# Designing a minibinder against an integron gene cassette protein

The starting design is a 91-residue minibinder that rests two helices against a bacterial integron gene cassette protein. All structures and binding outcomes here are computed, and none comes from an experiment.

Target sequence: MDSKVRILVRKLSDVFADGHVEYRFEAQLHKFRIDHEGPTFWLYISREFAEDHTEEELVTSLVSWNISEAFRSSPKSRWLFLSETGVREVDCEFGKDR

Starting binder sequence: NSEEEDRKLLFKEKKKDAKILAAMLKKMPPSELKKLEAELKKMGVIKSISDFISELNKAANATSMSEEPFVNKVNQKMRVALKIIKKIKAQ

Backbone model:
């Protein structure tokens, strides 16, 4: 497991201490699944974005976009994408496959 | 086809990033925009800020996956520009 992935899993686990974080890599995407009593939350980070940023920058991106609030405020499963301009929710049509 | 859907997702999100940055640049104070342009030109990333905004708009309006290499190249320039913008805003 890449050191950047390990740090992100650790940070997400800290943020969602009463949840469970799983990781997989598919189709050039780092996919983090967060199970937190009821709905499942996904965080996607592109391979390119992860490669271009340091471990510290990636962790800071999670903190500054307040990902915990974005997930916890939703009664439904959500897919979020971390990009150069911030965190955005994935189109519902993509999310409905999951 | 999950992999193809994920590739299209990346393409779509990079287009959104380009649209957002183009809008951000249009709202920047002229003094900050001059600093950004100077740094990006010094690094050889752009020829001018107007050319960069044109590239951003073209990327944002891309309609075909055949344009993915162009959108990816613009996205790389965006990553550099956004780091410089953060430094300028912190001053």
């Amino acid at each position: 497991m890449d050191s950047k992935v390990r740090i992100l899993v650790r940070k997400l686990s800290d943020v969602f201490a009463d949840g469970h974080v799983e990781y997989r890599f598919e189709a050039q995407l780092h996919k983090f699944r967060i199970d937190h009593e009821g709905p499942t939350f996904w965080l996607y980070i592109s391979r390119e974005f992860a490669e271009d940023h340091t471990e510290e920058e990636l962790v800071t991106s999670l903190v500054s976009w307040n990902i915990s609030e974005a997930f916890r405020s939703s009664p439904k499963s959500r897919w979020l994408f971390l990009s150069e301009t911030g965190v955005r929710e994935v189109d519902c049509e993509f999310g409905k496959d999951r | 086809n999950s992999e193809e859907e994920d590739r299209k997702l990346l393409f779509k999100e990079k287009k959104k990033d380009a649209k957002i940055l183009a809008a951000m640049l249009k709202k920047m104070p002229p003094s900050e925009l001059k600093k950004l342009e100077a740094e990006l030109k010094k690094m050889g990333v752009i020829k001018s800020i107007s050319d960069f905004i044109s590239e951003l708009n073209k990327a944002a309006n891309a309609t075909s996956m055949s344009e993915e290499p162009f959108v990816n190249k613009v996205n790389q320039k965006m990553r550099v520009a956004l780091k410089i913008i953060k430094k300028i805003k912190a001053q």

Along binder helix 1, Leu9 and Leu10 cover a largely hydrophobic patch that includes the target's Leu29, Tyr44, Phe81 and Val90. Binder Asp6 forms a salt bridge with target Lys31, while binder Glu13 and Asp17 pair with target Arg88. From helix 4, binder Arg79 reaches target Asp52.

## Helix 1 and the edges of the site

Is Glu3Ile + Asp6Glu predicted to make a better binder? No, it is predicted to be worse. Binder Glu3 originally touches target Ala27, and Asp6 pairs with target Lys31. The candidate has no reliable placement, so its new contacts are unknown. Glutamate keeps the charge at position 6, but may be too long for the spot.

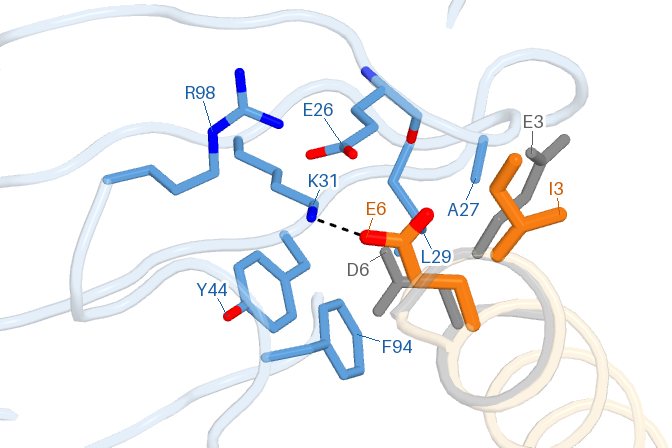
Glu3Ile + Asp6Glu near target Ala27, Leu29 and Lys31, with old side chains gray, new ones orange and target residues blue. Dashes in these pictures mark polar contacts in a single prediction; a bond that most other predictions lack is treated as absent in the text.

Does Glu3Gly + Lys83Arg undermine the starting design? No, predicted binding keeps pace. Binder Gly3 retains only a trace of the contact with target Ala27. On helix 4, Arg83 hydrogen-bonds to the backbone of target Asp52, which the lysine only grazed. These small shifts may cancel or simply matter little.

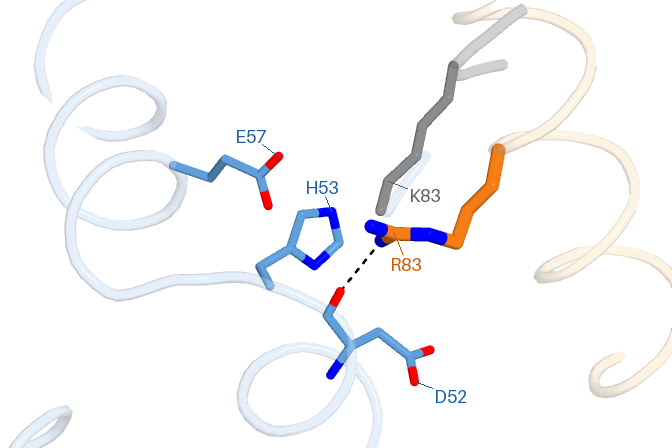
Lys83Arg beside target Asp52, His53 and Glu57.

What happens with Glu5Tyr + Leu9Val? Predicted binding weakens. Binder Glu5 sits near a like charge, target Asp97, while Leu9 lies against target Tyr44, Val90 and Phe94. The candidate cannot be placed with confidence. The shorter valine may underfill that patch, though the tyrosine could also be responsible.

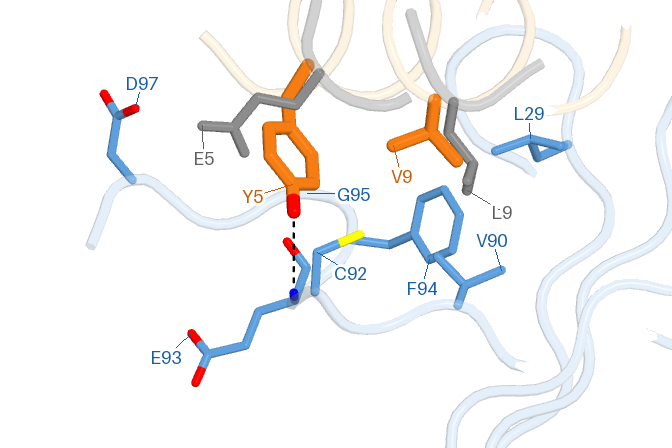
Glu5Tyr + Leu9Val near target Val90, Phe94 and Asp97.

How does Ser2Asn + Glu3Asp compare with the best design so far, still the starting one? Its predicted affinity is about the same. Binder Asn2 brushes target Glu26, Ala27 and Phe94, where serine had no steady contact, and Asp3 keeps the contact with Ala27. The helix tip appears tolerant.

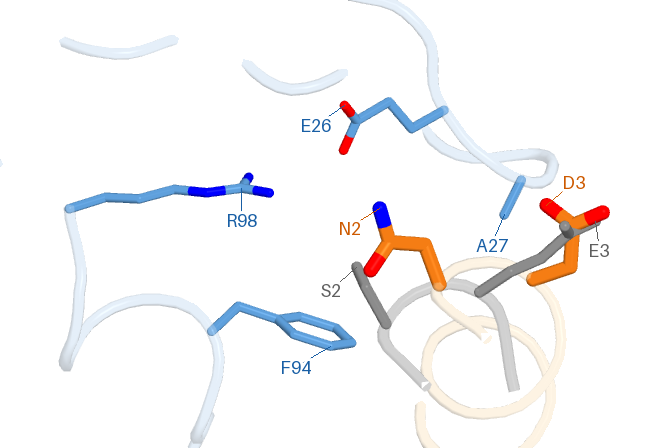
Ser2Asn + Glu3Asp near target Glu26, Ala27 and Phe94.

## The middle of helix 1

Is Lys16Glu + Glu67Lys predicted to bind better? Yes, and both replacements are carried forward. Binder Lys16 puts a positive charge beside target Arg88, and Glu16 keeps the contact without that repulsion, a plausible source of the gain. Binder position 67 has no steady target contact before or after, though its contribution is not tested separately. Binder Asn1 also comes to rest on target Phe94.

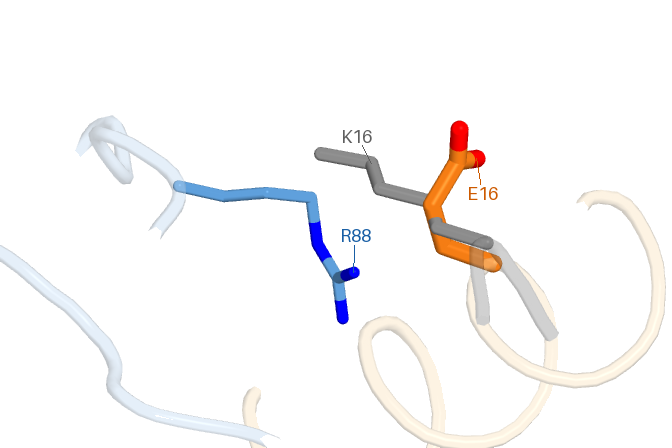
Lys16Glu beside target Arg88.

Does Leu9Ile + Lys14His undermine the best design so far? No, it builds on it in the predictions, and both are kept. Binder Leu9 touches target Tyr44 and Val90, whereas the branched Ile9 meets Leu29, Tyr44 and Phe81. His14 gives up the lysine's salt bridge to target Glu48, but binder Gln76 gains a hydrogen bond to Glu48 and Arg79 a salt bridge to target Glu51. Although Asn1 and a few other binder residues lose contacts, the new fit may more than compensate.

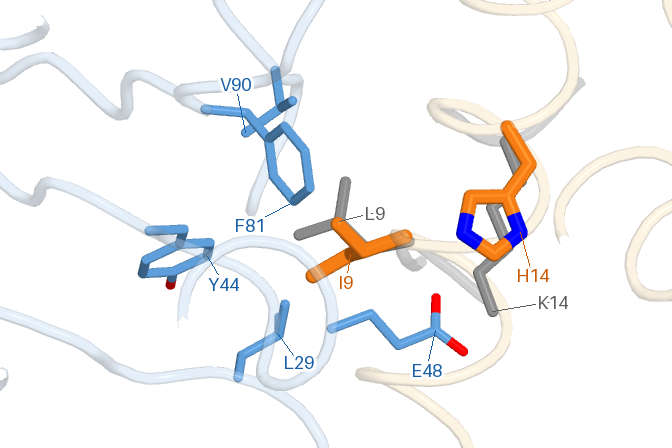
Leu9Ile + Lys14His with target Leu29, Tyr44, Glu48 and Phe81.

## Charged and polar positions

What follows from Asp6Ile + Asp17His? Predicted binding becomes much weaker, with no dependable bound arrangement. Binder Asp6 pairs with target Lys31, and Asp17 both pairs with target Arg88 and hydrogen-bonds to Ser83 and Thr85. Neither new residue is negative, so the candidate probably gives up anchors at both ends of the helix's binding face.

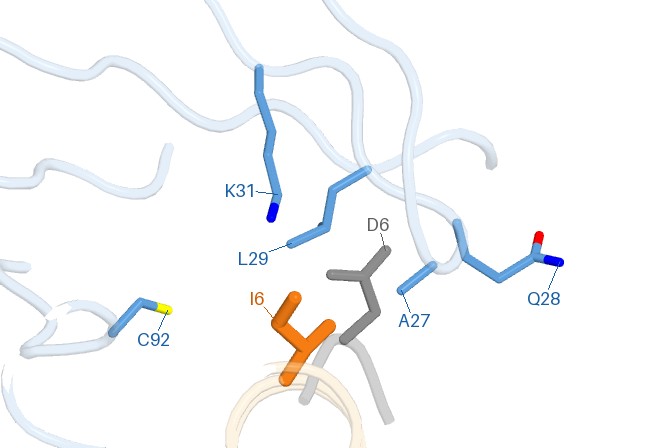
Asp6Ile near target Ala27, Leu29 and Lys31.

How does Asp6Asn + Glu13Leu measure up? It falls far short in predicted affinity, and its position on the target is uncertain. Asparagine resembles binder Asp6 in shape but lacks the charge for target Lys31. Leucine might still lie against target Phe81, as Glu13 does, but cannot form a salt bridge with Arg88.

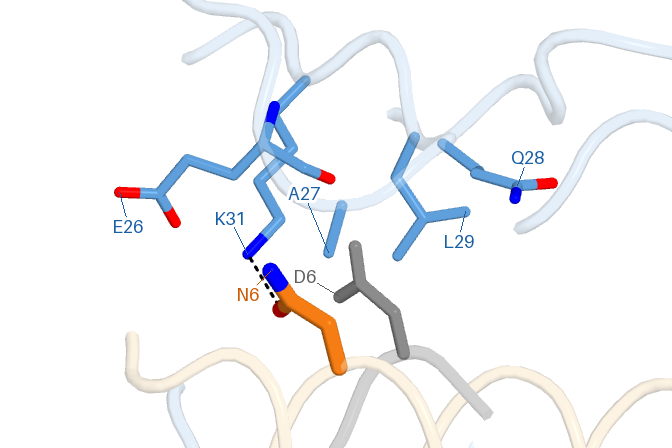
Asp6Asn near target Glu26, Leu29 and Lys31.

Is Glu13Gln + Arg79Gly predicted to be an improvement? No, it is predicted to be far worse, and no convincing complex emerges. Glutamine neutralizes a binder partner of target Arg88. Glycine removes the side chain that by now forms salt bridges with target Glu48, Glu51 and Asp52, and may also loosen helix 4. Either loss could be costly.

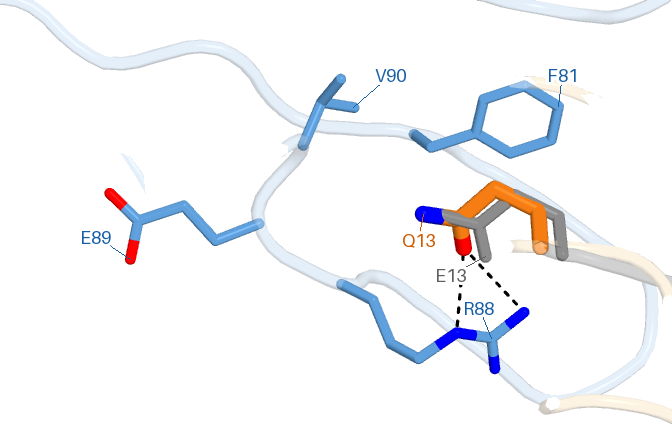
Glu13Gln near target Phe81, Arg88 and Val90.

Does Asp6Arg + Gln76Ser undermine the best design so far? Yes, predicted binding drops sharply, leaving the placement unresolved. Binder Arg6 would bring a positive charge toward target Lys31, and Ser76 may be too short to keep the glutamine's hydrogen bond to target Glu48. The nearby target Glu26 might seem to invite arginine, but no benefit shows.

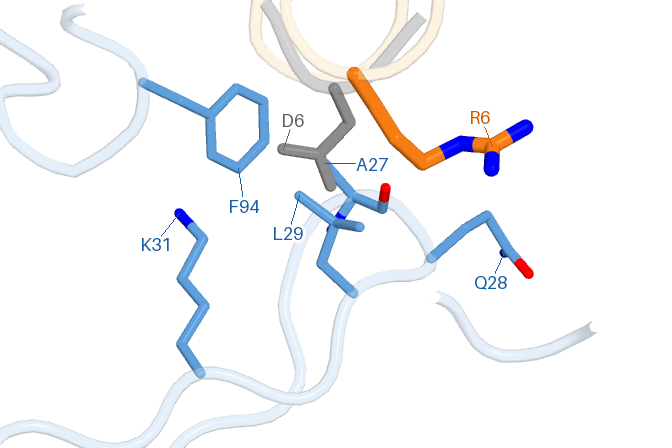
Asp6Arg near target Ala27, Leu29 and Lys31.

## Around the target's Phe81

What happens with Leu10Phe + Lys83Leu? Modelled binding gets much weaker, and the candidate finds no clear seat. Binder Leu10 fits against target Gln28, Leu29 and Phe81, where a rigid ring may crowd the surface. Binder Leu83 also cannot keep the salt bridge that Lys83 now makes with target Asp52.

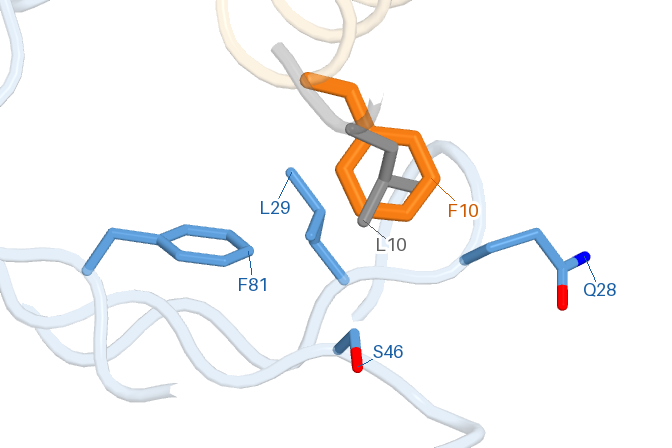
Leu10Phe among target Gln28, Leu29, Ser46 and Phe81.

How does Leu10Phe + Glu13Ser compare? It is predicted to fall far short, again without a trustworthy placement. Binder Ser13 has neither the glutamate's reach toward target Phe81 nor its charge for Arg88. Both candidates carrying Phe10 fare badly, which casts suspicion on the ring without isolating it.

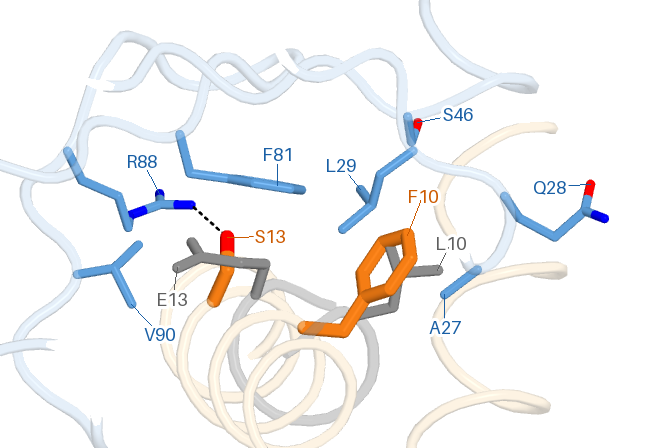
Leu10Phe + Glu13Ser near target Leu29, Phe81 and Arg88.

Is Lys12Arg + Glu13Lys the better binder in the predictions? No, it is far worse. Binder Arg12 gains a salt bridge with target Asp91, which the lysine hardly reached. Lys13 still touches target Phe81, but faces Arg88 with a like charge. Binder Leu10 also loses target Leu29 and Phe81, and Asp17 loses its hydrogen bond to target Thr85. The new bridge seemingly cannot offset this disruption.

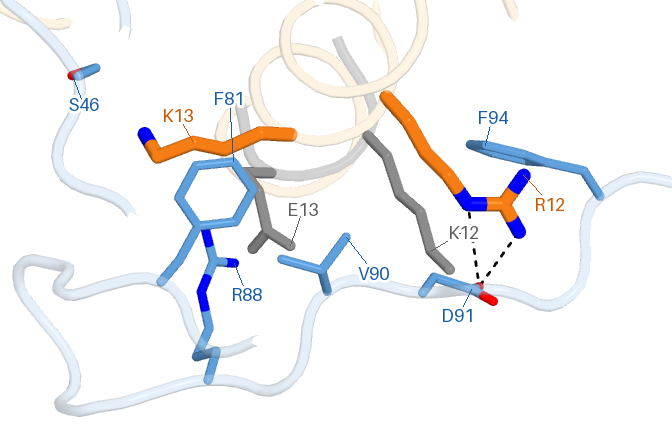
Lys12Arg + Glu13Lys near target Phe81, Arg88 and Asp91.

Does Ile9Leu + Glu13Lys undermine the best design so far? Yes, severely, according to the predictions. Binder Leu9 keeps target Tyr44 and Phe81 while trading Leu29 for Val90. Lys13 stays against Phe81 but loses the salt bridge and backbone hydrogen bond with target Arg88. Since leucine serves at position 9 in earlier designs, the charge reversal is the likelier cause.

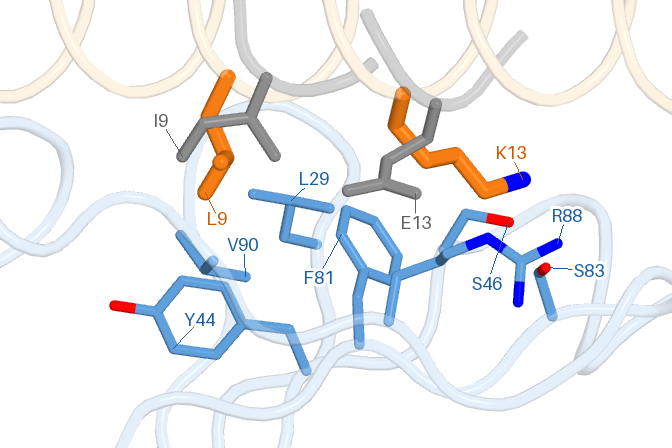
Ile9Leu + Glu13Lys near target Tyr44, Phe81, Arg88 and Val90.

## Helices 1 and 4

What does Glu5Gln + Asn75Tyr do? Predicted binding improves, and both replacements are kept. Binder Gln5 lightly touches target Glu93 and Phe94, where the glutamate had no steady contact, and a neutral group may suit that acidic edge. Tyr75 lies against target Glu48, which asparagine only skimmed, and binder His14 gains a hydrogen bond to Glu48. Yet binder Leu10 loses its contacts and Arg79 nears the like-charged target Arg47, so the contacts explain the gain only partly.

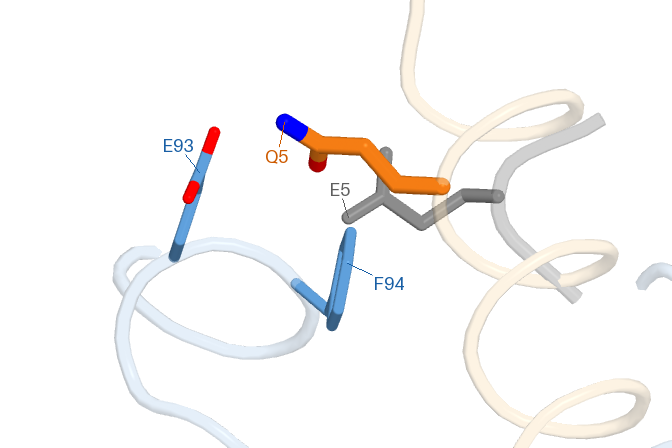
Glu5Gln beside target Glu93 and Phe94.

How does Ile9Lys + Glu13Lys compare with the best design so far? Its predicted affinity is far lower, and its binding position is unsettled. Binder Ile9 now rests on target Phe81 and Val90, and Glu13 pairs with target Arg88. The lysines would presumably put one charge on a hydrophobic patch and another beside a like charge.

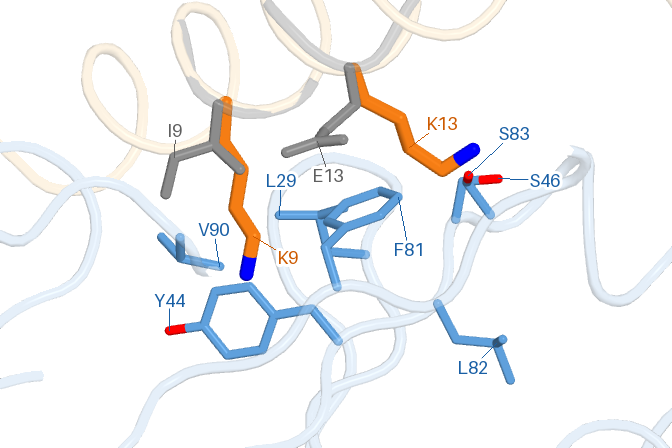
Ile9Lys + Glu13Lys, laid onto the earlier design's pose, near target Tyr44, Phe81 and Val90.

## The whole interface

The best design overall carries Glu5Gln + Leu9Ile + Lys14His + Lys16Glu + Glu67Lys + Asn75Tyr. It is predicted to bind far better than the starting design, with a confidently modelled interface.

Final binder sequence: NSEEQDRKILFKEHKEDAKILAAMLKKMPPSELKKLEAELKKMGVIKSISDFISELNKAANATSMSKEPFVNKVYQKMRVALKIIKKIKAQ

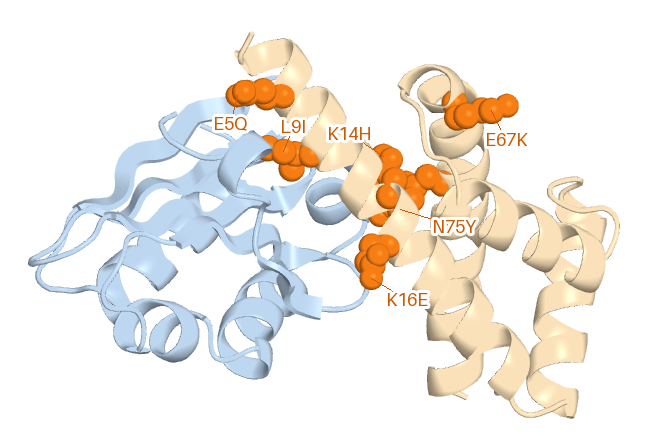
The whole final complex, with the target pale blue, the binder pale orange and side chains that differ from the start as orange spheres.

Because replacements come in pairs, preferences at single positions are inferences. On binder helix 1, the predictions favor acidic side chains facing the target's positive charges: Asp6 for Lys31 and Arg98, and Glu13 and Asp17 for Arg88, with Glu16 alongside. Asp17 also supplies hydrogen bonds to target Ser83 and Thr85. Binder position 9 suits a medium-sized hydrophobic side chain such as isoleucine, against target Phe81 and Val90, and Ile20 rests on target Thr85.

Helix 4 faces an acidic surface, where the favored design uses positive charges: binder Arg79 for target Glu51 and Asp52, Lys83 for Asp52, and Lys86 for Glu57. Binder His14 and Gln76 hydrogen-bond to target Glu48, while Tyr75 lies against it.

The predictions argue against replacing binder Asp6 or Glu13, since every candidate that does so fares worse. They also discourage valine or lysine at position 9, phenylalanine at position 10, and removing the charges at positions 17, 79 and 83. Binder positions 2 and 3 appear more forgiving of small or polar side chains.